User: Which surface of the thiamine biosynthesis protein ThiS, from Epsilonproteobacteria, does this nanobody cover?

Target: MLVCDGVNGMKKVWINGEEREFLDALTLLEMIESLGIMEKVMAAAVNTQIIKQAEWGAFIPKAGDRIELLQFVGGGER

Starting nanobody: EVQLQESGGGLVQAGGSLRLSCAASGSSVSSYVIGWYRQAPGKQREVVAVIFLSGRAAYVDSVKGRFTISRDNAKNTVYLQMNSLKPEDTAVYYCNVYTGSPSEIGEWGKGTLVTVSS

Co-folded model of the target and the binder:
């Protein structure tokens, strides 16, 4: 029997190598918004496939997906 | 920074209804993704409902169709309408920002106790 995705309306995904658990049916945009980094994210990939910013609001990551967010990280402020 | 305070808990019979309030101060509640969480005795705190910046809501399966999360920007408050309450809904309820990682959430409030009697 294969491992089932999602339990109790939740799903686990990887974001920049850290496992996170979200409610089912959250879009990529909603995940980015919940992280408080919307204005910092320059690019997003899911399982190595680039997802254009215009598509983030319609893309629903699946359990086990690996999400890589390329952030604009300024040099240390001091 | 946003500060959140829960209220509206109480004792209610099974099948009853209750509305919780999450009053925000310090910032507009509409700038944050807000979740309602609950913690029953001996269990880990779990999210039950989330409201996103757009106003779209999401729920765990155990409360879908019974709970409704909403936001009133004029009152700077997020609500959780709980209908058809069951004894298993008994818990301390908390509101906080929703990040997908409990370890990254800021300080928790005192919460508001909901007790559902059979």
């Amino acid at each position: 029997m294969l491992v089932c995705d999602g339990v109790n309306g939740m799903k686990k995904v990887w974001i920049n190598g850290e496992e996170r658990e979200f409610l089912d049916a959250l879009t990529l945009l909603e995940m980015i918004e919940s992280l408080g980094i919307m204005e910092k994210v320059m690019a997003a990939a899911v399982n190595t496939q680039i997802i254009k910013q215009a598509e983030w609001g319609a893309f629903i990551p699946k359990a086990g997906d690996r999400i890589e967010l390329l952030q604009f990280v300024g040099g240390g402020e001091r | 920074e946003v500060q959140l305070q829960e209220s509206g808990g109480g004792l209610v019979q099974a099948g009853g209804s209750l509305r919780l309030s999450c009053a925000a101060s310090g910032s507009s509640v509409s700038s944050y993704v807000i979740g309602w969480y609950r913690q029953a005795p001996g269990k880990q705190r779990e999210v039950v409902a989330v409201i996103f910046l757009s106003g779209r809501a999401a729920y765990v399966d155990s409360v879908k169709g019974r709970f409704t999360i909403s936001r009133d920007n004029a009152k700077n408050t997020v609500y959780l309408q709980m209908n058809s309450l069951k004894p298993e809904d008994t818990a301390v309820y908390y509101c906080n920002v929703y990040t997908g990682s409990p370890s990254e959430i800021g300080e928790w409030g005192k919460g508001t106790l909901v007790t559902v009697s059979s």

Reply: It covers a strand bearing Phe22 and Leu23, the loop around Leu26, a helix bearing Glu30, Glu33 and Ser34, and a patch at Asn8 and Met10. All structures and outcomes here are computed, not measured. Numbering runs sequentially along each chain, without an antibody scheme.

User: What is your best estimate: does F52L/G100E strengthen, weaken or preserve binding?

Reply: It weakens it greatly, by this prediction. In the starting binder, Phe52 rests against target Leu26 and Glu30, while Gly100 grazes target Arg20 and Phe22. The mutant cannot be placed reliably, and neither mutation can be singled out. The starting design remains the current lead, on which each mutant is built and judged.

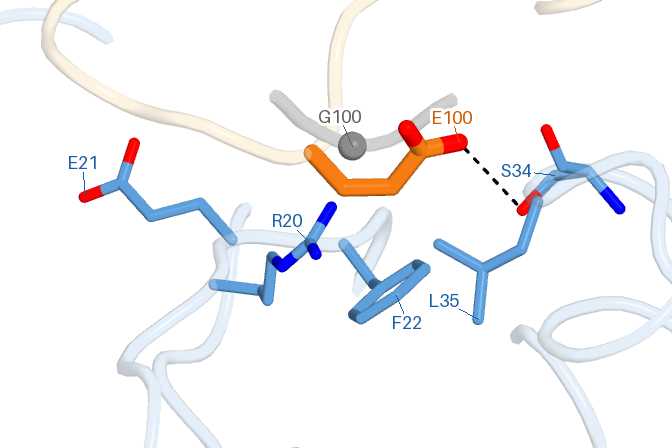
G100E is shown near target Arg20, Glu21 and Phe22, with the old side chain gray, the new one orange and the target's residues blue. Here and below, any dashes link polar atoms that lie close in one sampled model; the discussion ignores those that don't recur across predictions.

User: Does L53Y/Y98H reduce affinity?

Reply: Yes, predicted affinity falls sharply. Binder Leu53 normally touches target Glu33, while Tyr98 in CDR3 lies against target Phe22 and hydrogen-bonds to the Leu23 backbone. No dependable complex emerges, and either change could be responsible.

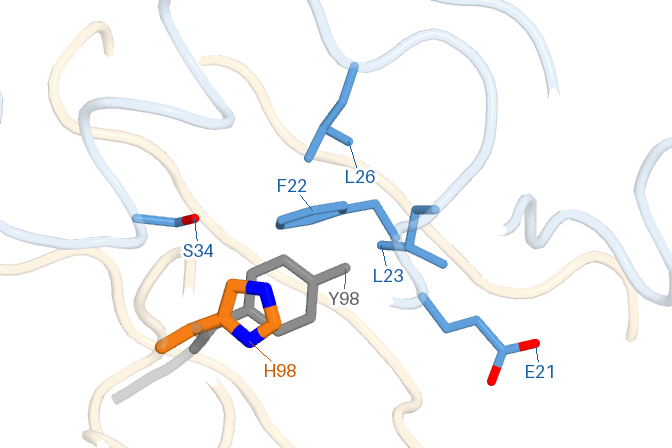
Y98H is overlaid on the earlier design's pose near target Phe22 and Leu23.

User: Weaker or stronger with L53M/Y59I?

Reply: Weaker, as modelled. The mutations alter the binder's contact with target Glu33 and its marginal one with Leu23. The mutant's position is uncertain, so the cause is too.

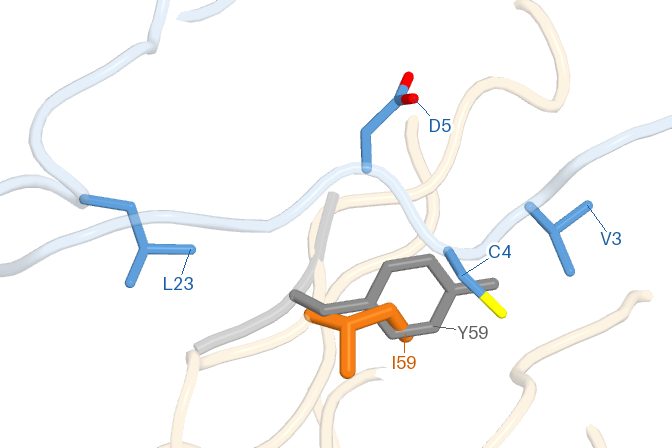
Y59I appears with target Val3, Cys4, Asp5 and Leu23.

User: Would an S101N mutant lose grip?

Reply: No, its grip is expected to tighten, and it becomes the current lead. Serine and asparagine both only brush target Arg20 from CDR3, so the contacts do not explain the gain.

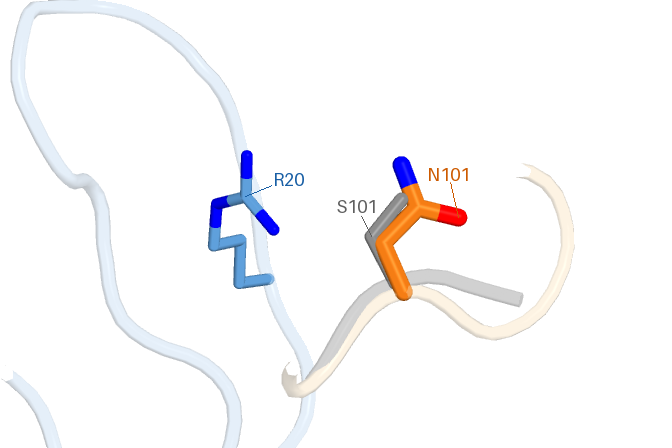
S101N is shown beside target Arg20.

User: Is I34M/F52A favourable or unfavourable?

Reply: Favourable, by prediction, and both mutations carry forward. Binder residue 34 makes no steady target contact either way. Ala52 keeps target Glu30 but gives up Leu26, which binder Tyr98 now reaches, and binder Asp61 gains a backbone hydrogen bond with target Asn8. Removing the ring may let the binder settle differently, but neither mutation is isolated.

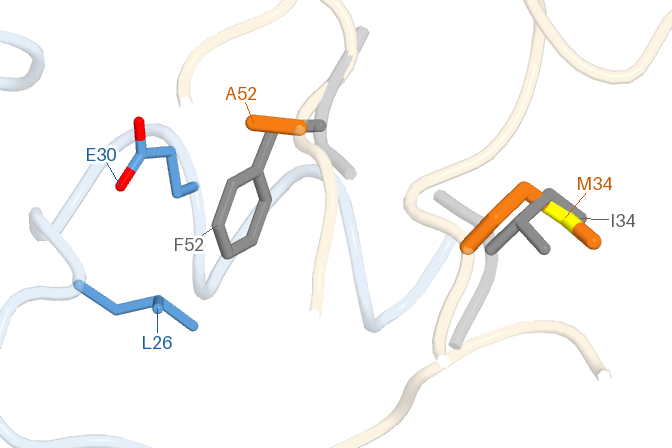
I34M/F52A appears with target Leu26 and Glu30.

User: Would you estimate that Y98F/G100T strengthens, weakens or preserves binding?

Reply: It weakens it severely, by this calculation, leaving no trustworthy pose. Phenylalanine removes the hydroxyl of binder Tyr98, while threonine adds a branched side chain where Gly100 now hydrogen-bonds, backbone to backbone, with target Glu21. That pairing may need glycine, though this mutant alone cannot tell us.

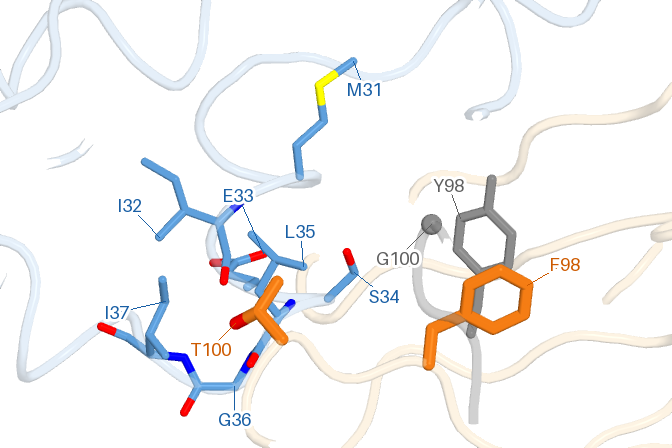
Y98F/G100T is overlaid on the earlier design's pose, with target Met31 through Ile37 drawn.

User: Does V50T lower affinity?

Reply: No, predicted affinity seems steady. Threonine resembles valine in shape and keeps the binder's contact with target Leu23, which may explain the tolerance. The current lead retains Val50.

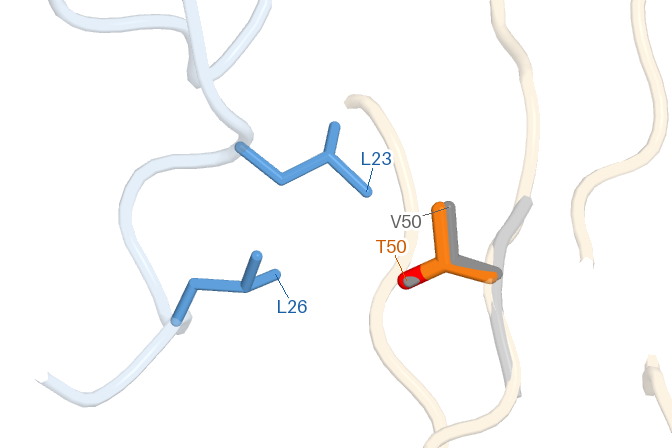
V50T is shown near target Leu23 and Leu26.

User: Is the binder weaker or stronger with A58Y/T99M?

Reply: Much weaker, in the prediction. Binder Ala58 touches target Leu23; tyrosine also reaches Ala25, Leu26 and Glu30, hydrogen-bonding to the last. However, binder Arg56 loses its hydrogen bond to the target's Ala25 backbone. Binder residue 99 stays marginal. The added contacts evidently do not ensure a better fit, and either mutation could bear the cost.

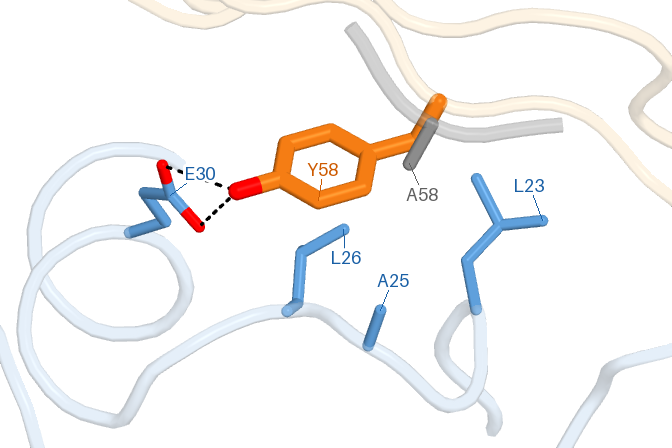
A58Y appears with target Leu23, Ala25, Leu26 and Glu30.

User: Would V33I/T99L loosen the grip?

Reply: Yes, the modelled grip loosens. Binder residue 33 trades target Glu33 for Glu30, and residue 99 stops grazing Phe22. Binder Gly100 switches its backbone bond from target Glu21 to Ser34, Tyr98 leaves target Phe22, and Glu104 loses its salt bridge to target Arg20. Together, the mutations appear to draw CDR3 away from the strand.

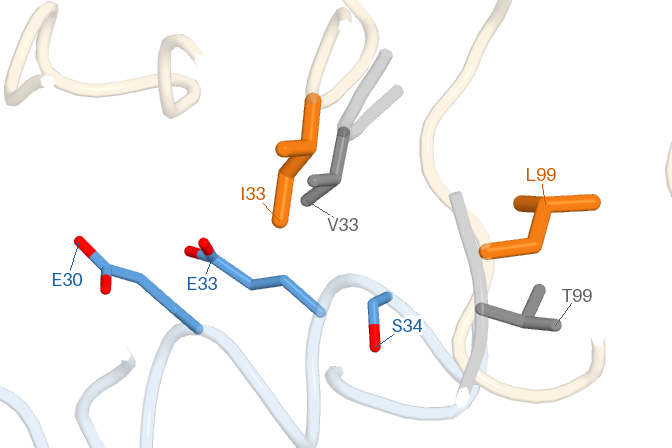
V33I/T99L is shown with target Glu30, Glu33 and Ser34.

User: Is Y98N favourable or unfavourable for binding?

Reply: Strongly unfavourable, as computed, with no convincing bound arrangement. Binder Tyr98 sits against target Phe22 and Leu26, and a small, polar asparagine probably cannot cover that hydrophobic patch.

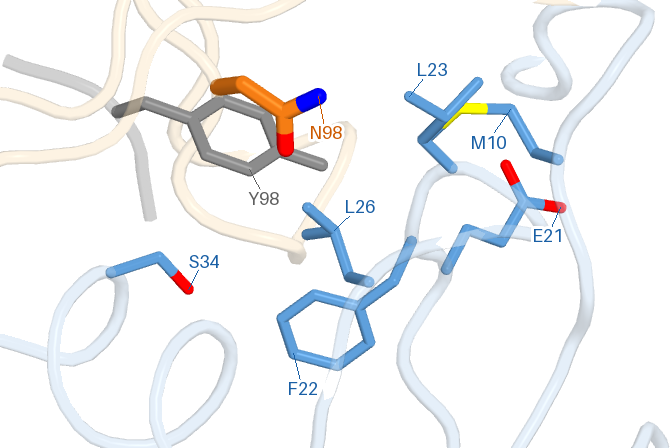
Y98N appears near target Phe22, Leu23 and Leu26.

User: What is your estimate for Y59H/Y98N: strengthened, weakened or preserved binding?

Reply: Greatly weakened, by this prediction, and the pose is unresolved. Binder Tyr59 only skims target Leu23. Losing the ring at 98 is already damaging alone, so this says little about His59.

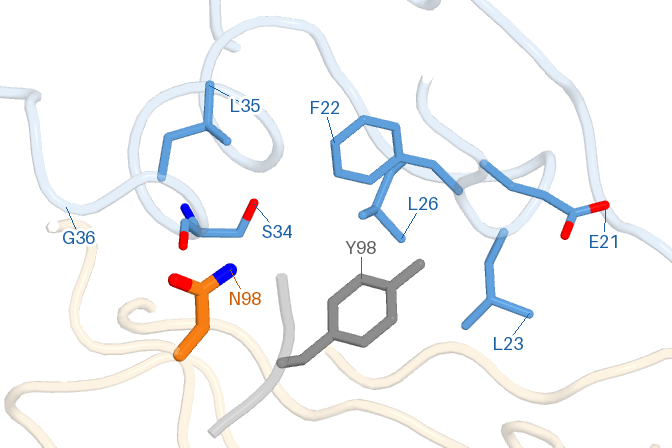
Y98N is overlaid on the earlier design's pose near target Phe22, Leu23 and Leu26.

User: Does Y98D reduce affinity?

Reply: Yes, computed affinity drops steeply, and the binder has no clear placement. Aspartate would replace the ring against target Phe22 and Leu26 with a charge, which is probably costly to bury there.

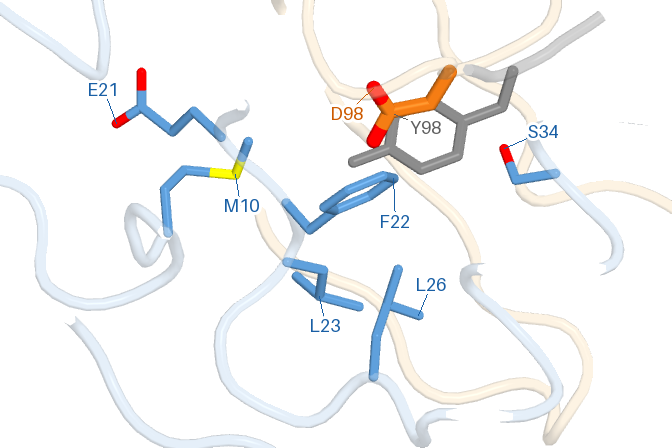
Y98D is shown with target Phe22, Leu23 and Leu26.

User: Weaker or stronger with G100K?

Reply: Far weaker, as modelled, with no reliable complex. Binder Gly100 pairs with the backbone of target Glu21. That close approach may leave no room for a side chain, or require a backbone shape that glycine adopts most easily.

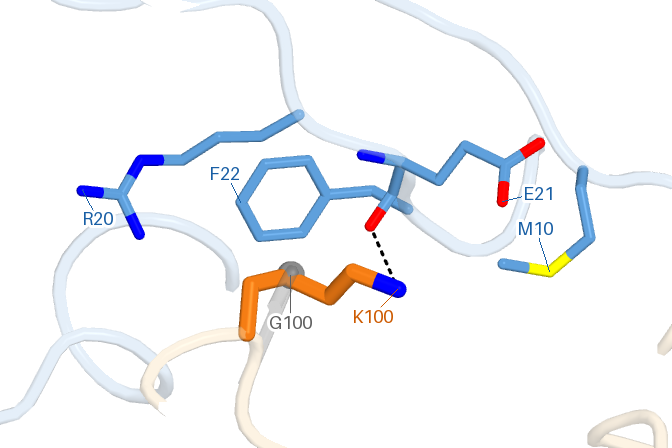
G100K appears with target Met10, Arg20, Glu21 and Phe22.

User: Would a T99Y mutant lose grip?

Reply: Yes, its grip is predicted to loosen. Threonine brushes target Phe22 and Ser34, tyrosine only Ser34. Binder Gly100 again swaps target Glu21 for Ser34, and although binder Asn101 gains contact with target Arg20, Glu104 loses its salt bridge. The resemblance to V33I/T99L suggests that bulk at 99 displaces CDR3.

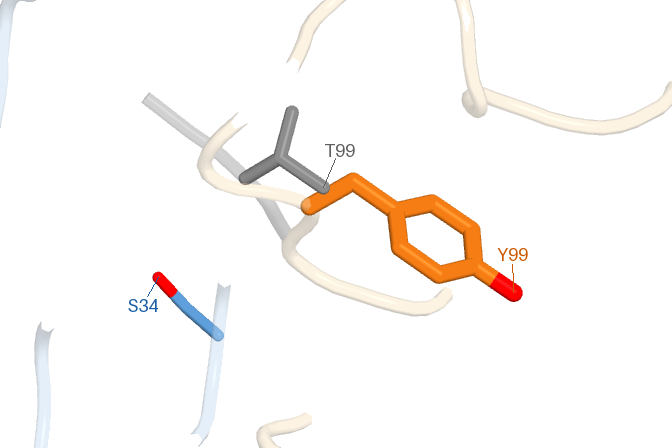
T99Y is shown beside target Ser34.

User: Is V33A/E104S favourable or unfavourable?

Reply: Highly unfavourable, by prediction. Alanine trims the binder side chain that meets target Glu33 and Ser34, and serine removes the charge that pairs with target Arg20. No credible pose results, and either loss could matter.

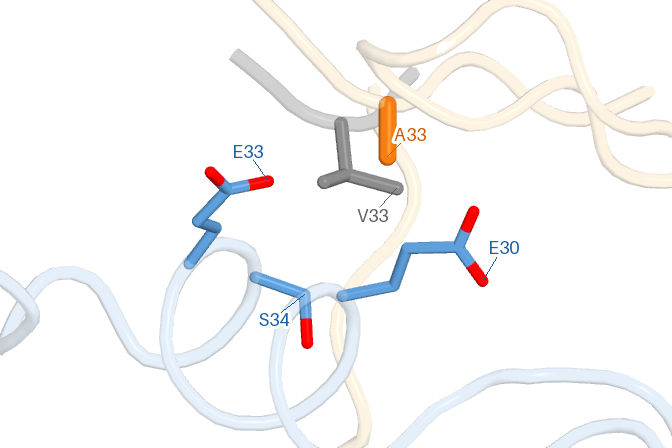
V33A appears with target Glu30, Glu33 and Ser34.

User: By your estimate, does S28P strengthen, weaken or preserve binding?

Reply: It strengthens it, by this calculation, and joins the current lead. Neither residue makes lasting contact with the target. Proline might stiffen CDR1 in a useful shape, but the contacts offer no explanation.

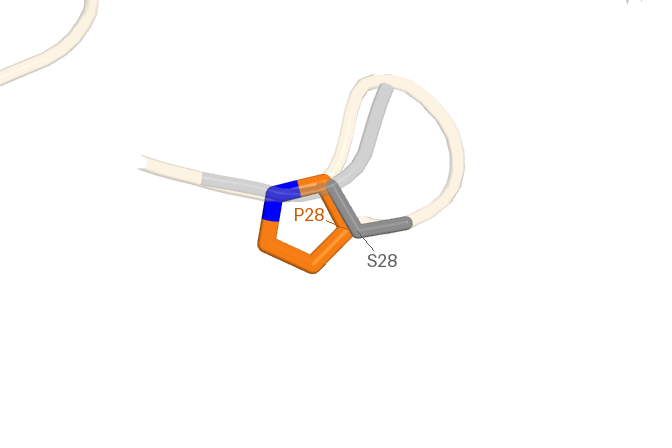
S28P is shown with no target residue close enough to draw.

User: Does S31R reduce affinity?

Reply: No, modelled affinity stays about level. This CDR1 position has no steady target contact as serine or arginine, so the added charge apparently finds no partner. The current lead keeps Ser31.

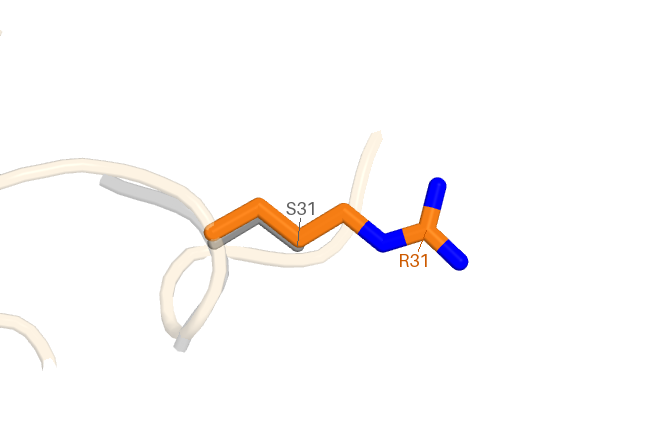
S31R appears with no target residue near enough to include.

User: Weaker or stronger with Y59H/Y98F?

Reply: Stronger, in the prediction, and both mutations are kept. Binder Tyr98 by now hydrogen-bonds to the backbones of target Glu21 and Leu23. Phe98 gives up those bonds and target Leu26 but lies against Phe22 and Leu23, while binder Val50 picks up Leu26. His59, like tyrosine, only grazes target Leu23.

Neither mutation earns sole credit, but the hydroxyl looks dispensable here. That points to G100T as the likelier problem in Y98F/G100T, although the backgrounds differ.

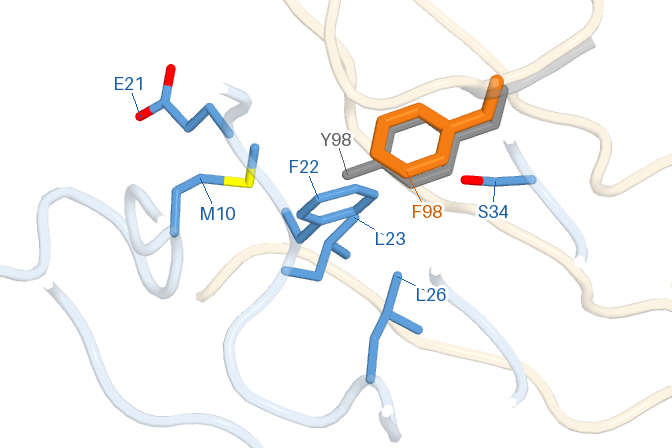
Y98F is shown near target Glu21, Phe22, Leu23 and Leu26.

User: Would a G100L mutant lose grip?

Reply: Yes, its expected grip loosens drastically, and no firm pose is found. Like lysine, leucine plausibly disrupts the backbone pairing with target Glu21, suggesting that the trouble is having a side chain, whatever its charge.

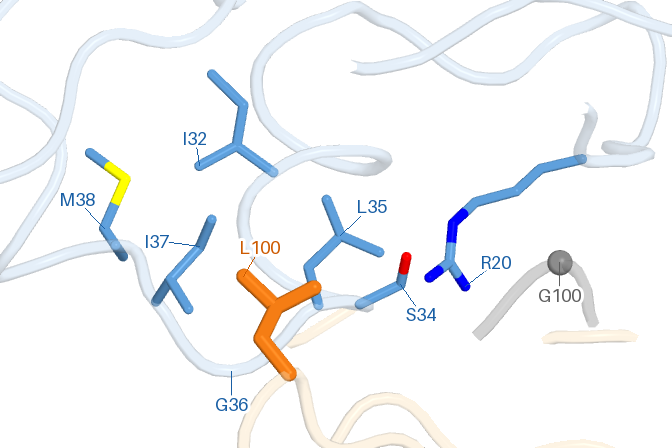
G100L is overlaid on the earlier design's pose, with target Arg20, Ser34 and Leu35 among the residues drawn.

User: Which design is best overall?

Reply: The one carrying S28P/I34M/F52A/Y59H/Y98F/S101N. It is predicted to bind far better than the start, with a confidently modelled interface.

Final nanobody: EVQLQESGGGLVQAGGSLRLSCAASGSPVSSYVMGWYRQAPGKQREVVAVIALSGRAAHVDSVKGRFTISRDNAKNTVYLQMNSLKPEDTAVYYCNVFTGNPSEIGEWGKGTLVTVSS

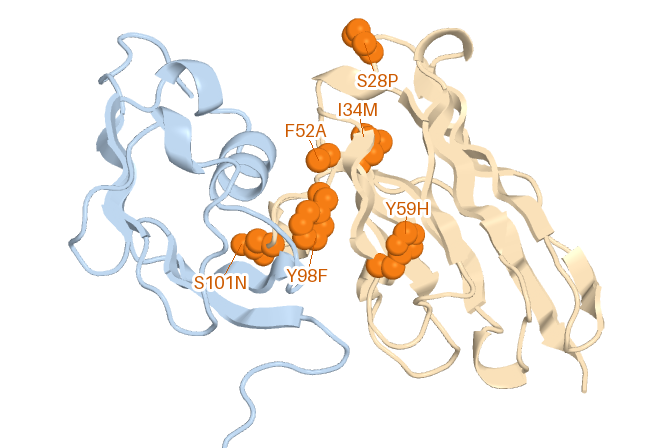
The whole final complex shows the target in pale blue and the binder in pale orange, with side chains that differ from the start as orange spheres.

User: What does this target want from a binder?

Reply: The predictions favour a CDR3 held along the target's strand: a phenyl ring at binder position 98 against target Phe22 and Leu23, a compact Thr99, Gly100 paired with the target's Glu21 backbone, and Asn101 and an acidic Glu104 meeting target Arg20.

Around that, they favour modest side chains at binder positions 50, 52 and 58 over target Leu23, Leu26 and Glu30. The binder's hydrophobic Val33 and Leu53 cover the helix, and Arg56 supplies a positive charge for target Glu30. Framework Val47 and Val60 cover target Met10, while Asp61 and Ser62 hydrogen-bond to target Asn8, though no mutant probes these framework contacts. Away from the interface, proline is favoured at binder position 28.

The predictions argue against small polar or charged residues at 98, bulk at 99 and replacing glycine at 100. Enlarging Ala58 or changing Val33, Leu53 or Glu104 also looks risky, but that evidence comes only from paired mutations.